Mutation series on a minibinder against DsrE

The target is the bacterial sulfur reduction protein DsrE.

Target sequence: MNVLLVINESPYGSERAWNALRLATALQQEVPDTRIRIFLLSDGVYAALPEHHRPEGSYNIGQMLANLIANGAEVLACITCTDQRGLWASRLIEGVQPGSMVELAHWTAEADKVMVF

Starting binder sequence: GGEEDRARADMLRNLAAIEAAGLMRDDPRMQAELERARKGIREAPALEAVAFFREFLREYREFERALRAQ

Predicted starting complex, target first:
Amino acid sequence: MNVLLVINESPYGSERAWNALRLATALQQEVPDTRIRIFLLSDGVYAALPEHHRPEGSYNIGQMLANLIANGAEVLACITCTDQRGLWASRLIEGVQPGSMVELAHWTAEADKVMVF
Amino acid sequence: GGEEDRARADMLRNLAAIEAAGLMRDDPRMQAELERARKGIREAPALEAVAFFREFLREYREFERALRAQ
Repeated sequence: MNVLLVINESPYGSERAWNALRLATALQQEVPDTRIRIFLLSDGVYAALPEHHRPEGSYNIGQMLANLIANGAEVLACITCTDQRGLWASRLIEGVQPGSMVELAHWTAEADKVMVF
Repeated sequence: GGEEDRARADMLRNLAAIEAAGLMRDDPRMQAELERARKGIREAPALEAVAFFREFLREYREFERALRAQ
């Protein structure tokens, strides 16, 4: 089963990015044969910056994303969105690749489930 | 279409920013990789264009890491 999660919101401005990654993690752990794809749009691209420094006991979106990638999730960050924010694609965490709207269109067409955050 | 053209322009701007950082200025191999990526981004079909950009980013990350180690 292919699950596509599209994340629009910044990592710490709301709980939306957190809930997306919580769902992705639960799908990897609890639902066999689930393929996780995550596309970061708009301010959602900030989830892929390295070195998120969080207060002790707080969730870390960067670490959650890295863990998902280590367990086989595919993560793309919108090329246009990173460019508009002055982010170099080379500064994103390893495992996150630049992606275009054309790729998002293909991922959307291929998905069994699409969840937008 | 329009989204393909926008993505190419954004990738080329990203490469220009990396070049302006100056780390590769005196490295002929990285200059060659940069030009290869520019050509692929301009000429290949959209999905393949992104692959050239991704490959350059992998090379650049390794290059940057090697510089920081020395």

Every structure and outcome here is a computed prediction, and none is measured.

Candidate 1, R13K/R54V, is predicted to weaken binding. In the starting binder, Arg13 forms a salt bridge with target Asp83. Binder Arg54 lies against target Gln97 and Pro98, hydrogen bonds to the Pro98 backbone and pairs with Glu103. Lysine keeps the charge at position 13, whereas valine can make neither polar interaction at 54. That makes R54V the likelier cause, but the mutations are not separated and the candidate has no reliable modelled placement. The starting design remains the parent sequence.

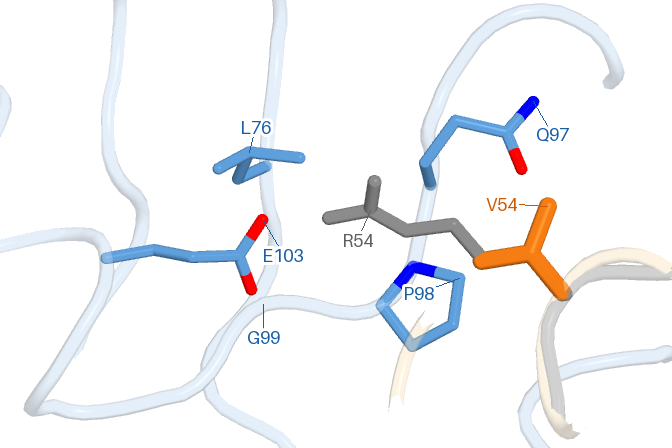
R54V is overlaid on the parent's pose, with the old side chain in gray, the new one in orange and target Leu76, Gln97, Pro98, Gly99 and Glu103 in blue. Throughout, dashed lines are the polar contacts of just the one model drawn; a bond that most other predictions lack is treated as absent in the text.

Candidate 2 carries A17D/R54F and is also predicted to weaken binding. Binder Ala17 rests against target Trp88, and aspartate would put a charge beside that ring. Phenylalanine at binder position 54 offers a broad nonpolar surface, but cannot replace arginine's hydrogen bond or salt bridge. The model cannot place this binder with confidence, and either mutation could be responsible. Neither is kept.

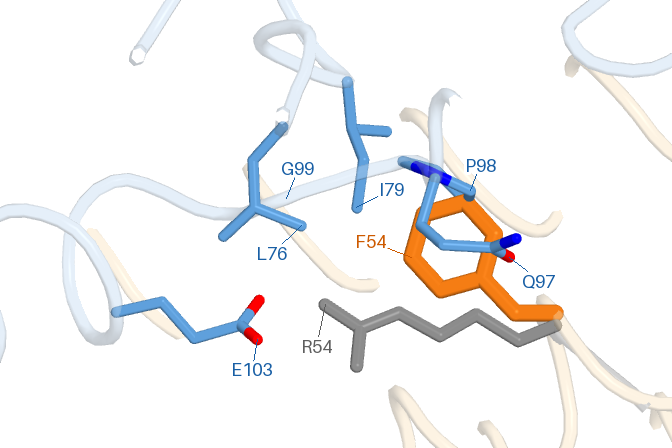
R54F is overlaid on the parent's pose near target Ile79, Gln97, Pro98 and Glu103.

Candidate 3, A21E, leaves predicted binding about the same. Binder Ala21 has no consistent contact, and the longer glutamate only grazes target Trp88, Ser90 and Arg91, without forming a salt bridge. Nearby, binder Ile18 gains contact with target Ser90, to no clear benefit. The parent sequence keeps Ala21.

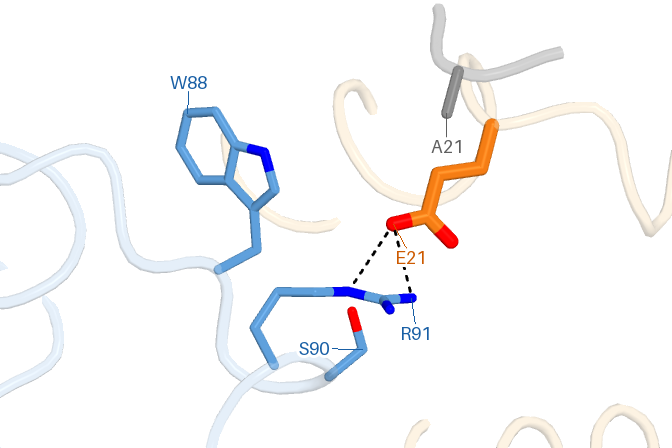
A21E is shown beside target Trp88, Ser90 and Arg91.

In candidate 4, D10Q/A17L is predicted to weaken binding. Binder Asp10 sits against target Ile79, Thr80 and Asp83, hydrogen bonding to Thr80 while holding its negative charge close to that of Asp83. Glutamine removes the repulsion but is longer, and leucine at binder position 17 adds bulk next to target Trp88. Crowding is one possible explanation, although there is no dependable bound structure to check it against. Both mutations are dropped.

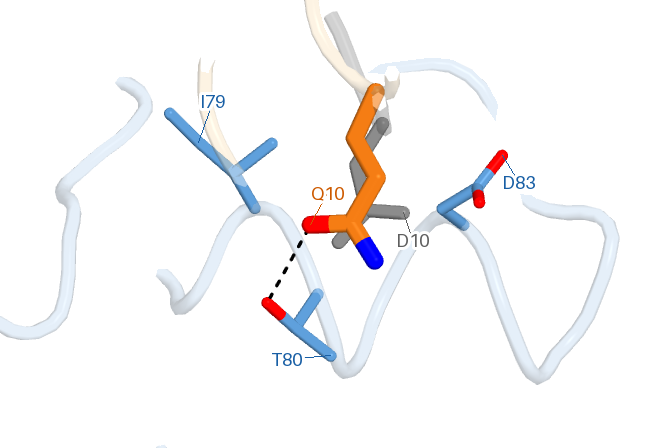
D10Q is shown with target Ile79, Thr80 and Asp83.

Candidate 5 introduces A7T/A46I and is predicted to strengthen binding. On the binder's first helix, Ala7 only brushes target Ile79 and Ser100, while threonine packs against Ile79. On its third helix, Ala46 has no stable contact, while isoleucine just reaches target Val102. Binder Arg6 loses its contact with target Thr80. The larger, branched side chains plausibly cover more of the target's hydrophobic surface, though neither can be credited alone. This candidate becomes the parent sequence.

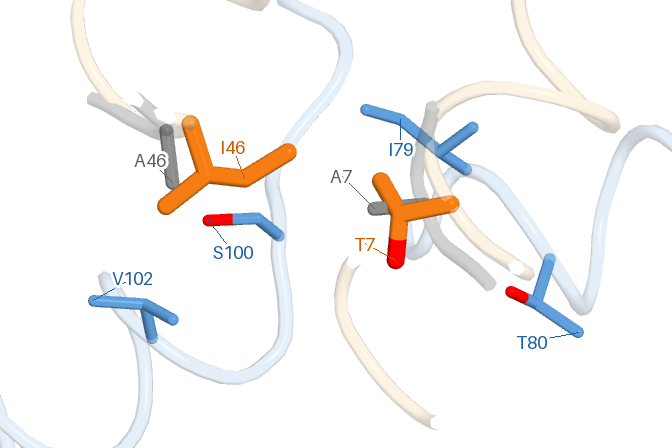
A7T and A46I are shown with target Ile79, Thr80, Ser100 and Val102.

Candidate 6, F53Q, is predicted to weaken binding sharply. In the parent sequence, Phe53 presses its ring against target Ala89 and Pro98, both nonpolar. With glutamine there, the binder no longer has a well-defined position on the target. The loss belongs to this single mutation, and suggests that a polar amide is a poor substitute for the ring's hydrophobic packing. Phe53 stays.

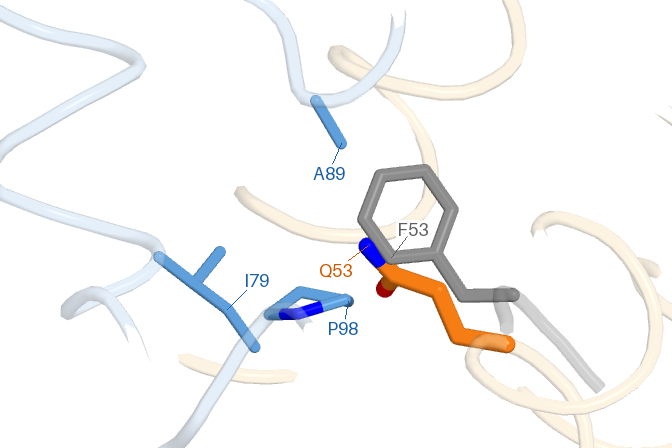
F53Q is shown among target Ile79, Ala89 and Pro98.

For candidate 7, M11D/R65K, the prediction is much weaker binding. Binder Met11 lies against target Ile79, and binder Arg65 makes a salt bridge with target Glu94. Lysine could in principle preserve that bridge, whereas aspartate would bring a charge to a hydrophobic contact, where shedding water is costly. M11D is therefore the stronger suspect, on chemical grounds only, since the modelled complex is unreliable. The parent sequence is unchanged.

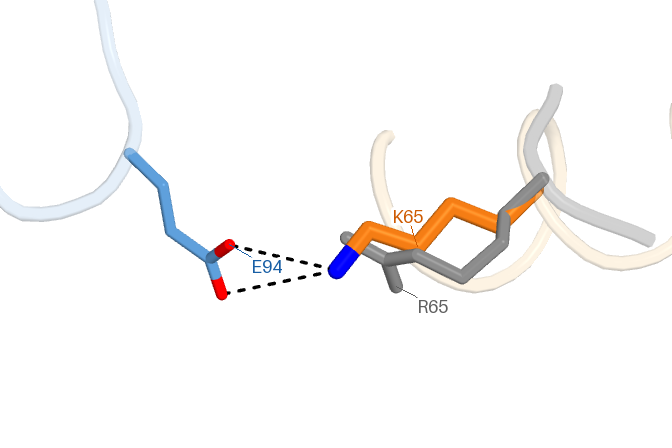
R65K is shown with target Glu94.

Candidate 8 combines F53Q/R54L and is predicted to weaken binding greatly. It removes the binder's aromatic contact with target Ala89 and Pro98, together with the arginine that engages the Pro98 backbone and Glu103. No convincing bound arrangement emerges. F53Q is already very damaging alone, so the added effect of leucine cannot be read from this result. The pair is discarded.

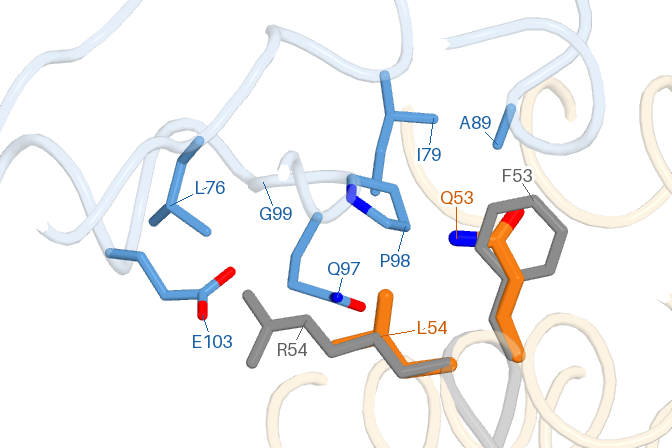
F53Q and R54L are overlaid on the parent's pose near target Ile79, Ala89, Gln97, Pro98 and Glu103.

With L47I, candidate 9 shows essentially no change in predicted binding. Leucine and isoleucine at this binder position both contact target Val102 and Glu103, as might be expected for side chains of equal size and similar hydrophobicity. Binder Ala21 also comes against target Trp88, without an evident gain. Leu47 is retained.

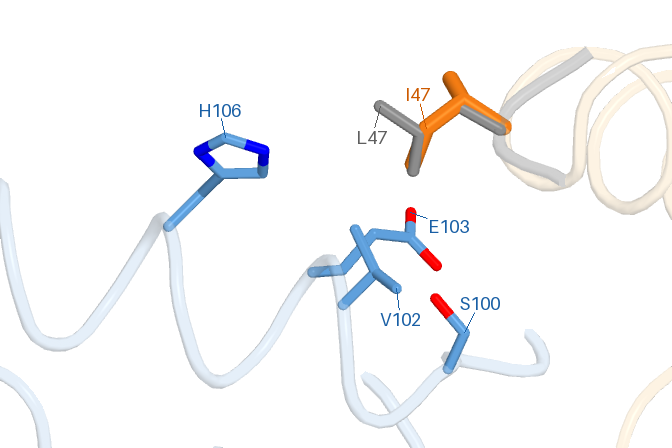
L47I is shown near target Ser100, Val102, Glu103 and His106.

Candidate 10, A17I, is likewise predicted to be neutral for binding. Binder Ile17 meets target Trp88 just as alanine does and picks up no other partner. The position evidently has room for a larger side chain, but this extra aliphatic bulk brings no advantage. The mutation is not carried forward.

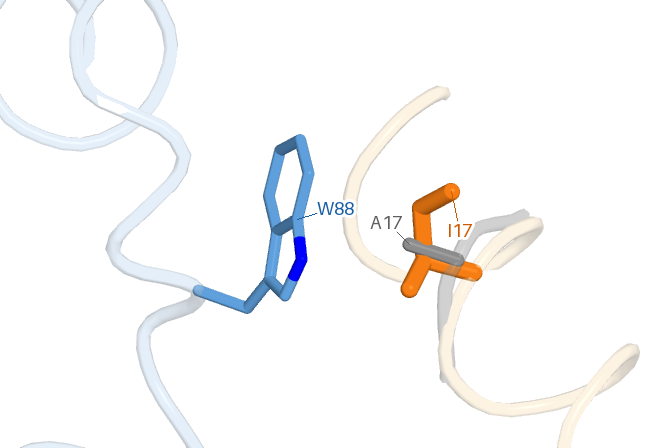
A17I is shown beside target Trp88.

Candidate 11 makes the single mutation D10L, which is predicted to weaken binding. Binder Leu10 contacts target Ile79, Thr80 and Asp83 and removes the charge repulsion with Asp83, but gives up the hydrogen bond to Thr80. Binder Thr7 and Val50 also lose their contacts with target Ile79. One reading is that the bulky leucine displaces its neighbours from Ile79, costing more than the relief of repulsion returns. The parent sequence stands.

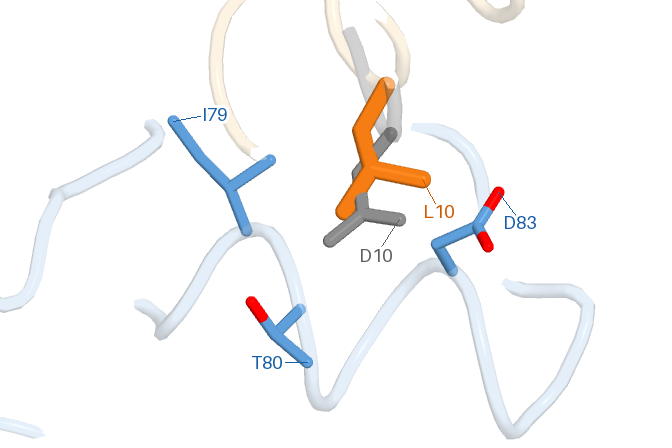
D10L is shown against target Ile79, Thr80 and Asp83.

Much weaker binding is predicted for candidate 12, M11W/I18N. In the parent sequence, Met11 contacts target Ile79 and Ile18 contacts target Ser90. A rigid tryptophan may not fit where flexible methionine does, and asparagine is both more polar than isoleucine and poorly suited to a helix. The binder's placement becomes too uncertain to distinguish these explanations. Neither mutation is kept.

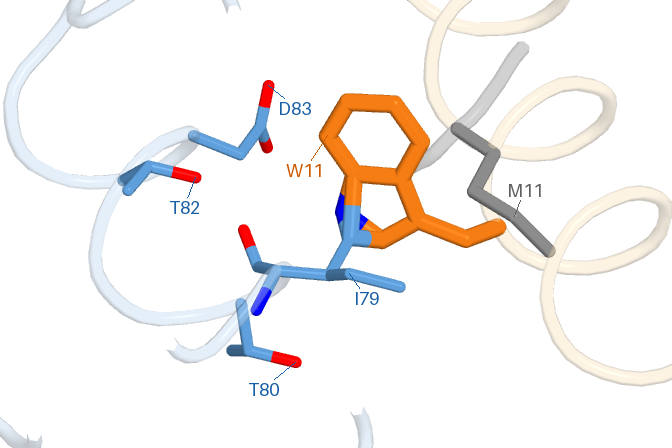
M11W is shown with target Ile79, Thr80, Thr82 and Asp83.

Candidate 13, E3L/Y60N, is predicted to weaken binding severely. Binder Glu3 rests on target Met101, and binder Tyr60 on target Ser90. Leucine seems chemically compatible with a methionine neighbour, while the short asparagine would give up most of tyrosine's packing surface. This points tentatively to Y60N, but the mutations come together and yield no trustworthy complex. Both original residues stay.

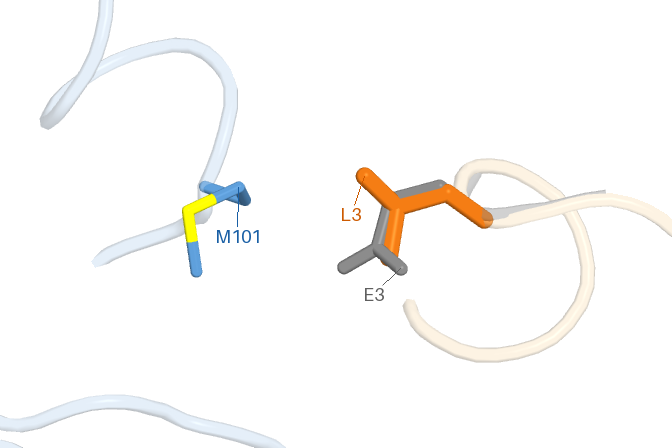
E3L is overlaid on the parent's pose beside target Met101.

In candidate 14, D10A/R61P is predicted to weaken binding by a wide margin. Binder Arg61 hydrogen bonds to the target backbone at Ala89 and Leu92 and lies against Ser90. Proline cannot make those bonds and is likely to distort the third helix. Alanine at binder position 10 removes both the hydrogen bond to target Thr80 and the charge near Asp83. Proline is the more obvious liability, though the model finds no settled binding position that would confirm this. The candidate is set aside.

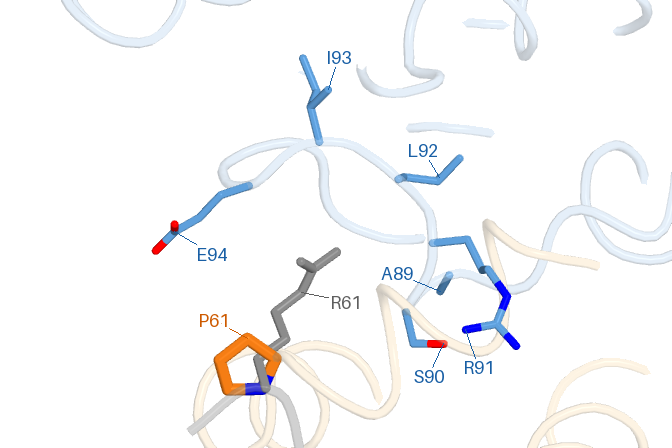
R61P is overlaid on the parent's pose along target residues Ala89 through Glu94.

Candidate 15, D10A/A17Y, is predicted to strengthen binding greatly. Binder Ala10 fits against target Ile79, Thr80 and Asp83, with no like charge beside Asp83 and no hydrogen bond to Thr80. Binder Tyr17 keeps the contact with target Trp88, now through an aromatic ring. Alanine may relieve the repulsion without the crowding suspected for leucine and glutamine, and tyrosine may suit tryptophan better than isoleucine does. Their shares of the gain are unknown, but the result supports proline as the problem in candidate 14. Both mutations enter the parent sequence.

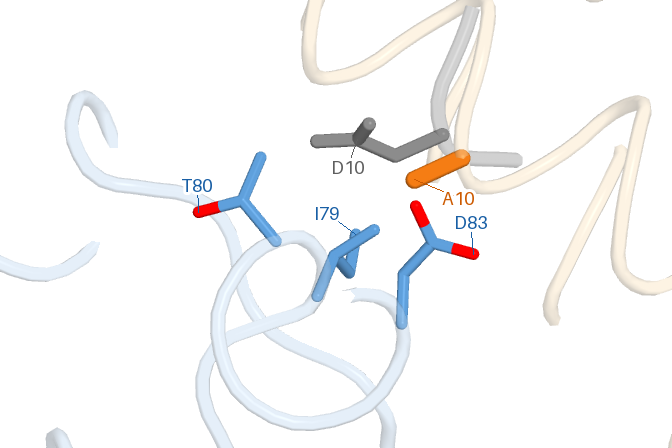
D10A is shown with target Ile79, Thr80 and Asp83.

Predicted binding holds about level in candidate 16, L47H. Binder Leu47 contacts target Val102 and Glu103, whereas histidine has no persistent partner. Elsewhere, binder Glu64 gains a salt bridge with target Arg91, while binder Arg68 brings a like charge close to that same residue. These changes may offset one another, or position 47 may simply contribute little. The parent sequence keeps leucine.

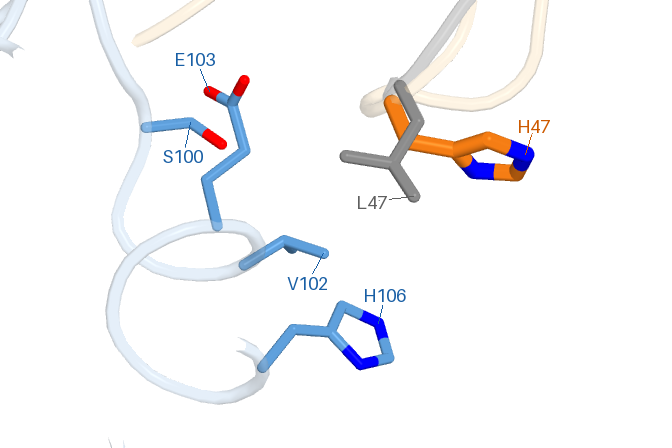
L47H is shown near target Ser100, Val102, Glu103 and His106.

Candidate 17, F53E, is predicted to weaken binding. Binder Glu53 still touches target Pro98 but lacks phenylalanine's contact with Ala89, and binder Asn14 loses its packing against target Trp88. As with glutamine, a polar side chain appears to suit this nonpolar patch poorly. The drop is smaller than for F53Q, but the parent sequences differ, so it does not show that glutamate is better tolerated. Phe53 is retained.

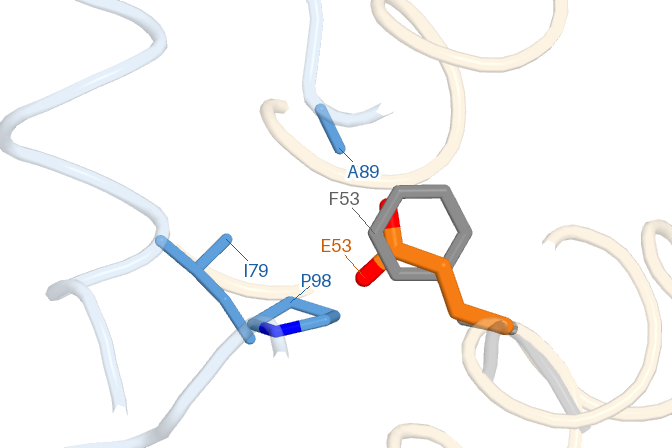
F53E is shown among target Ile79, Ala89 and Pro98.

Candidate 18 repeats A21E, and here it is predicted to strengthen binding. Binder Ala21 has no lasting contact, while Glu21 forms a salt bridge with target Arg91. In candidate 3, the same glutamate only skims this region. The parent sequence has since acquired A7T, A46I, D10A and A17Y, and Tyr17, one helical turn away, may help position target Arg91, although no candidate tests that directly. A21E joins the parent sequence.

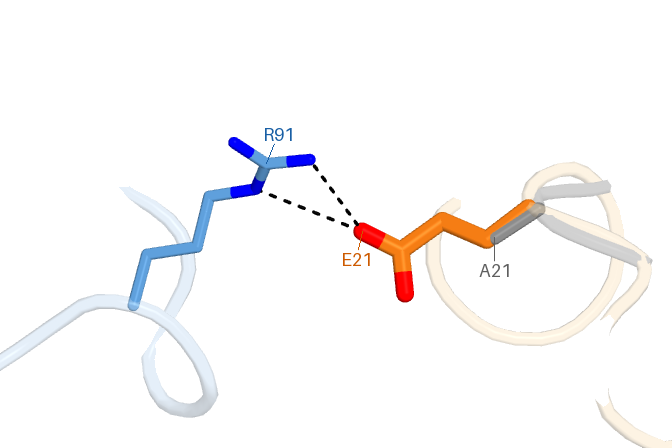
A21E is shown with target Arg91.

Candidate 19, M11F/R13I, is predicted to weaken binding. Binder Phe11 keeps the contact with target Ile79 and also reaches Pro98, while binder Ile13 trades arginine's salt bridge with target Asp83 for packing on Trp88. Binder Thr7 and Val50 come away from target Ile79, and binder Leu47 from target Glu103. The new nonpolar contacts apparently fail to repay the lost bridge and the disturbed packing, though the two mutations cannot be judged separately. Neither is adopted.

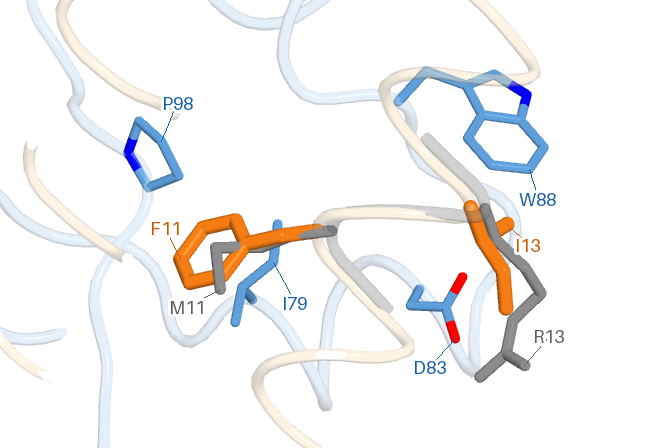
M11F and R13I are shown with target Ile79, Asp83, Trp88 and Pro98.

The best design overall is candidate 18, which carries A7T/D10A/A17Y/A21E/A46I and is predicted to bind much more strongly than the start.

Final binder sequence: GGEEDRTRAAMLRNLAYIEAEGLMRDDPRMQAELERARKGIREAPILEAVAFFREFLREYREFERALRAQ

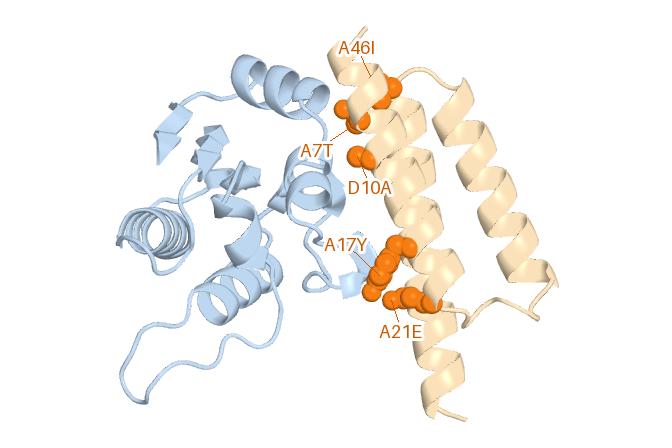
The whole final complex is shown with the target in pale blue, the binder in pale orange and the side chains that differ from the start as orange spheres.

Against DsrE, the predictions favor a binder whose first and third helices cover the nonpolar surface around target Ile79, Ala89 and Pro98. Binder Phe53 has the clearest support, since both polar replacements weaken predicted binding on their own. Around target Ile79, the favored arrangement uses small or flexible binder side chains: Thr7, Ala10, Met11 and Val50. A small, uncharged residue at binder position 10, together with tyrosine at 17 against target Trp88, gives the largest predicted gain. Binder position 47 is more forgiving and accepts isoleucine or histidine.

Around that core, the predictions favor complementary charges, with binder Arg13, Glu21, Arg54 and Arg65 paired with target Asp83, Arg91, Glu103 and Glu94, respectively. Glu21 helps only in the later background, where binder Tyr17 also hydrogen bonds to target Arg91. The best design retains hydrogen bonds from binder Asn14, Arg54 and Arg61 to the target backbone, and packing from binder Ile18, Leu57 and Tyr60 on target Ser90, although none of these residues is mutated alone.

The changes to avoid most clearly are a polar residue at binder position 53 and leucine at 10. On the less direct evidence of paired mutations, the predictions also disfavor an acidic or bulky aromatic residue at 11, replacement of Arg13 or Arg54, asparagine at 18 or 60, and proline at 61.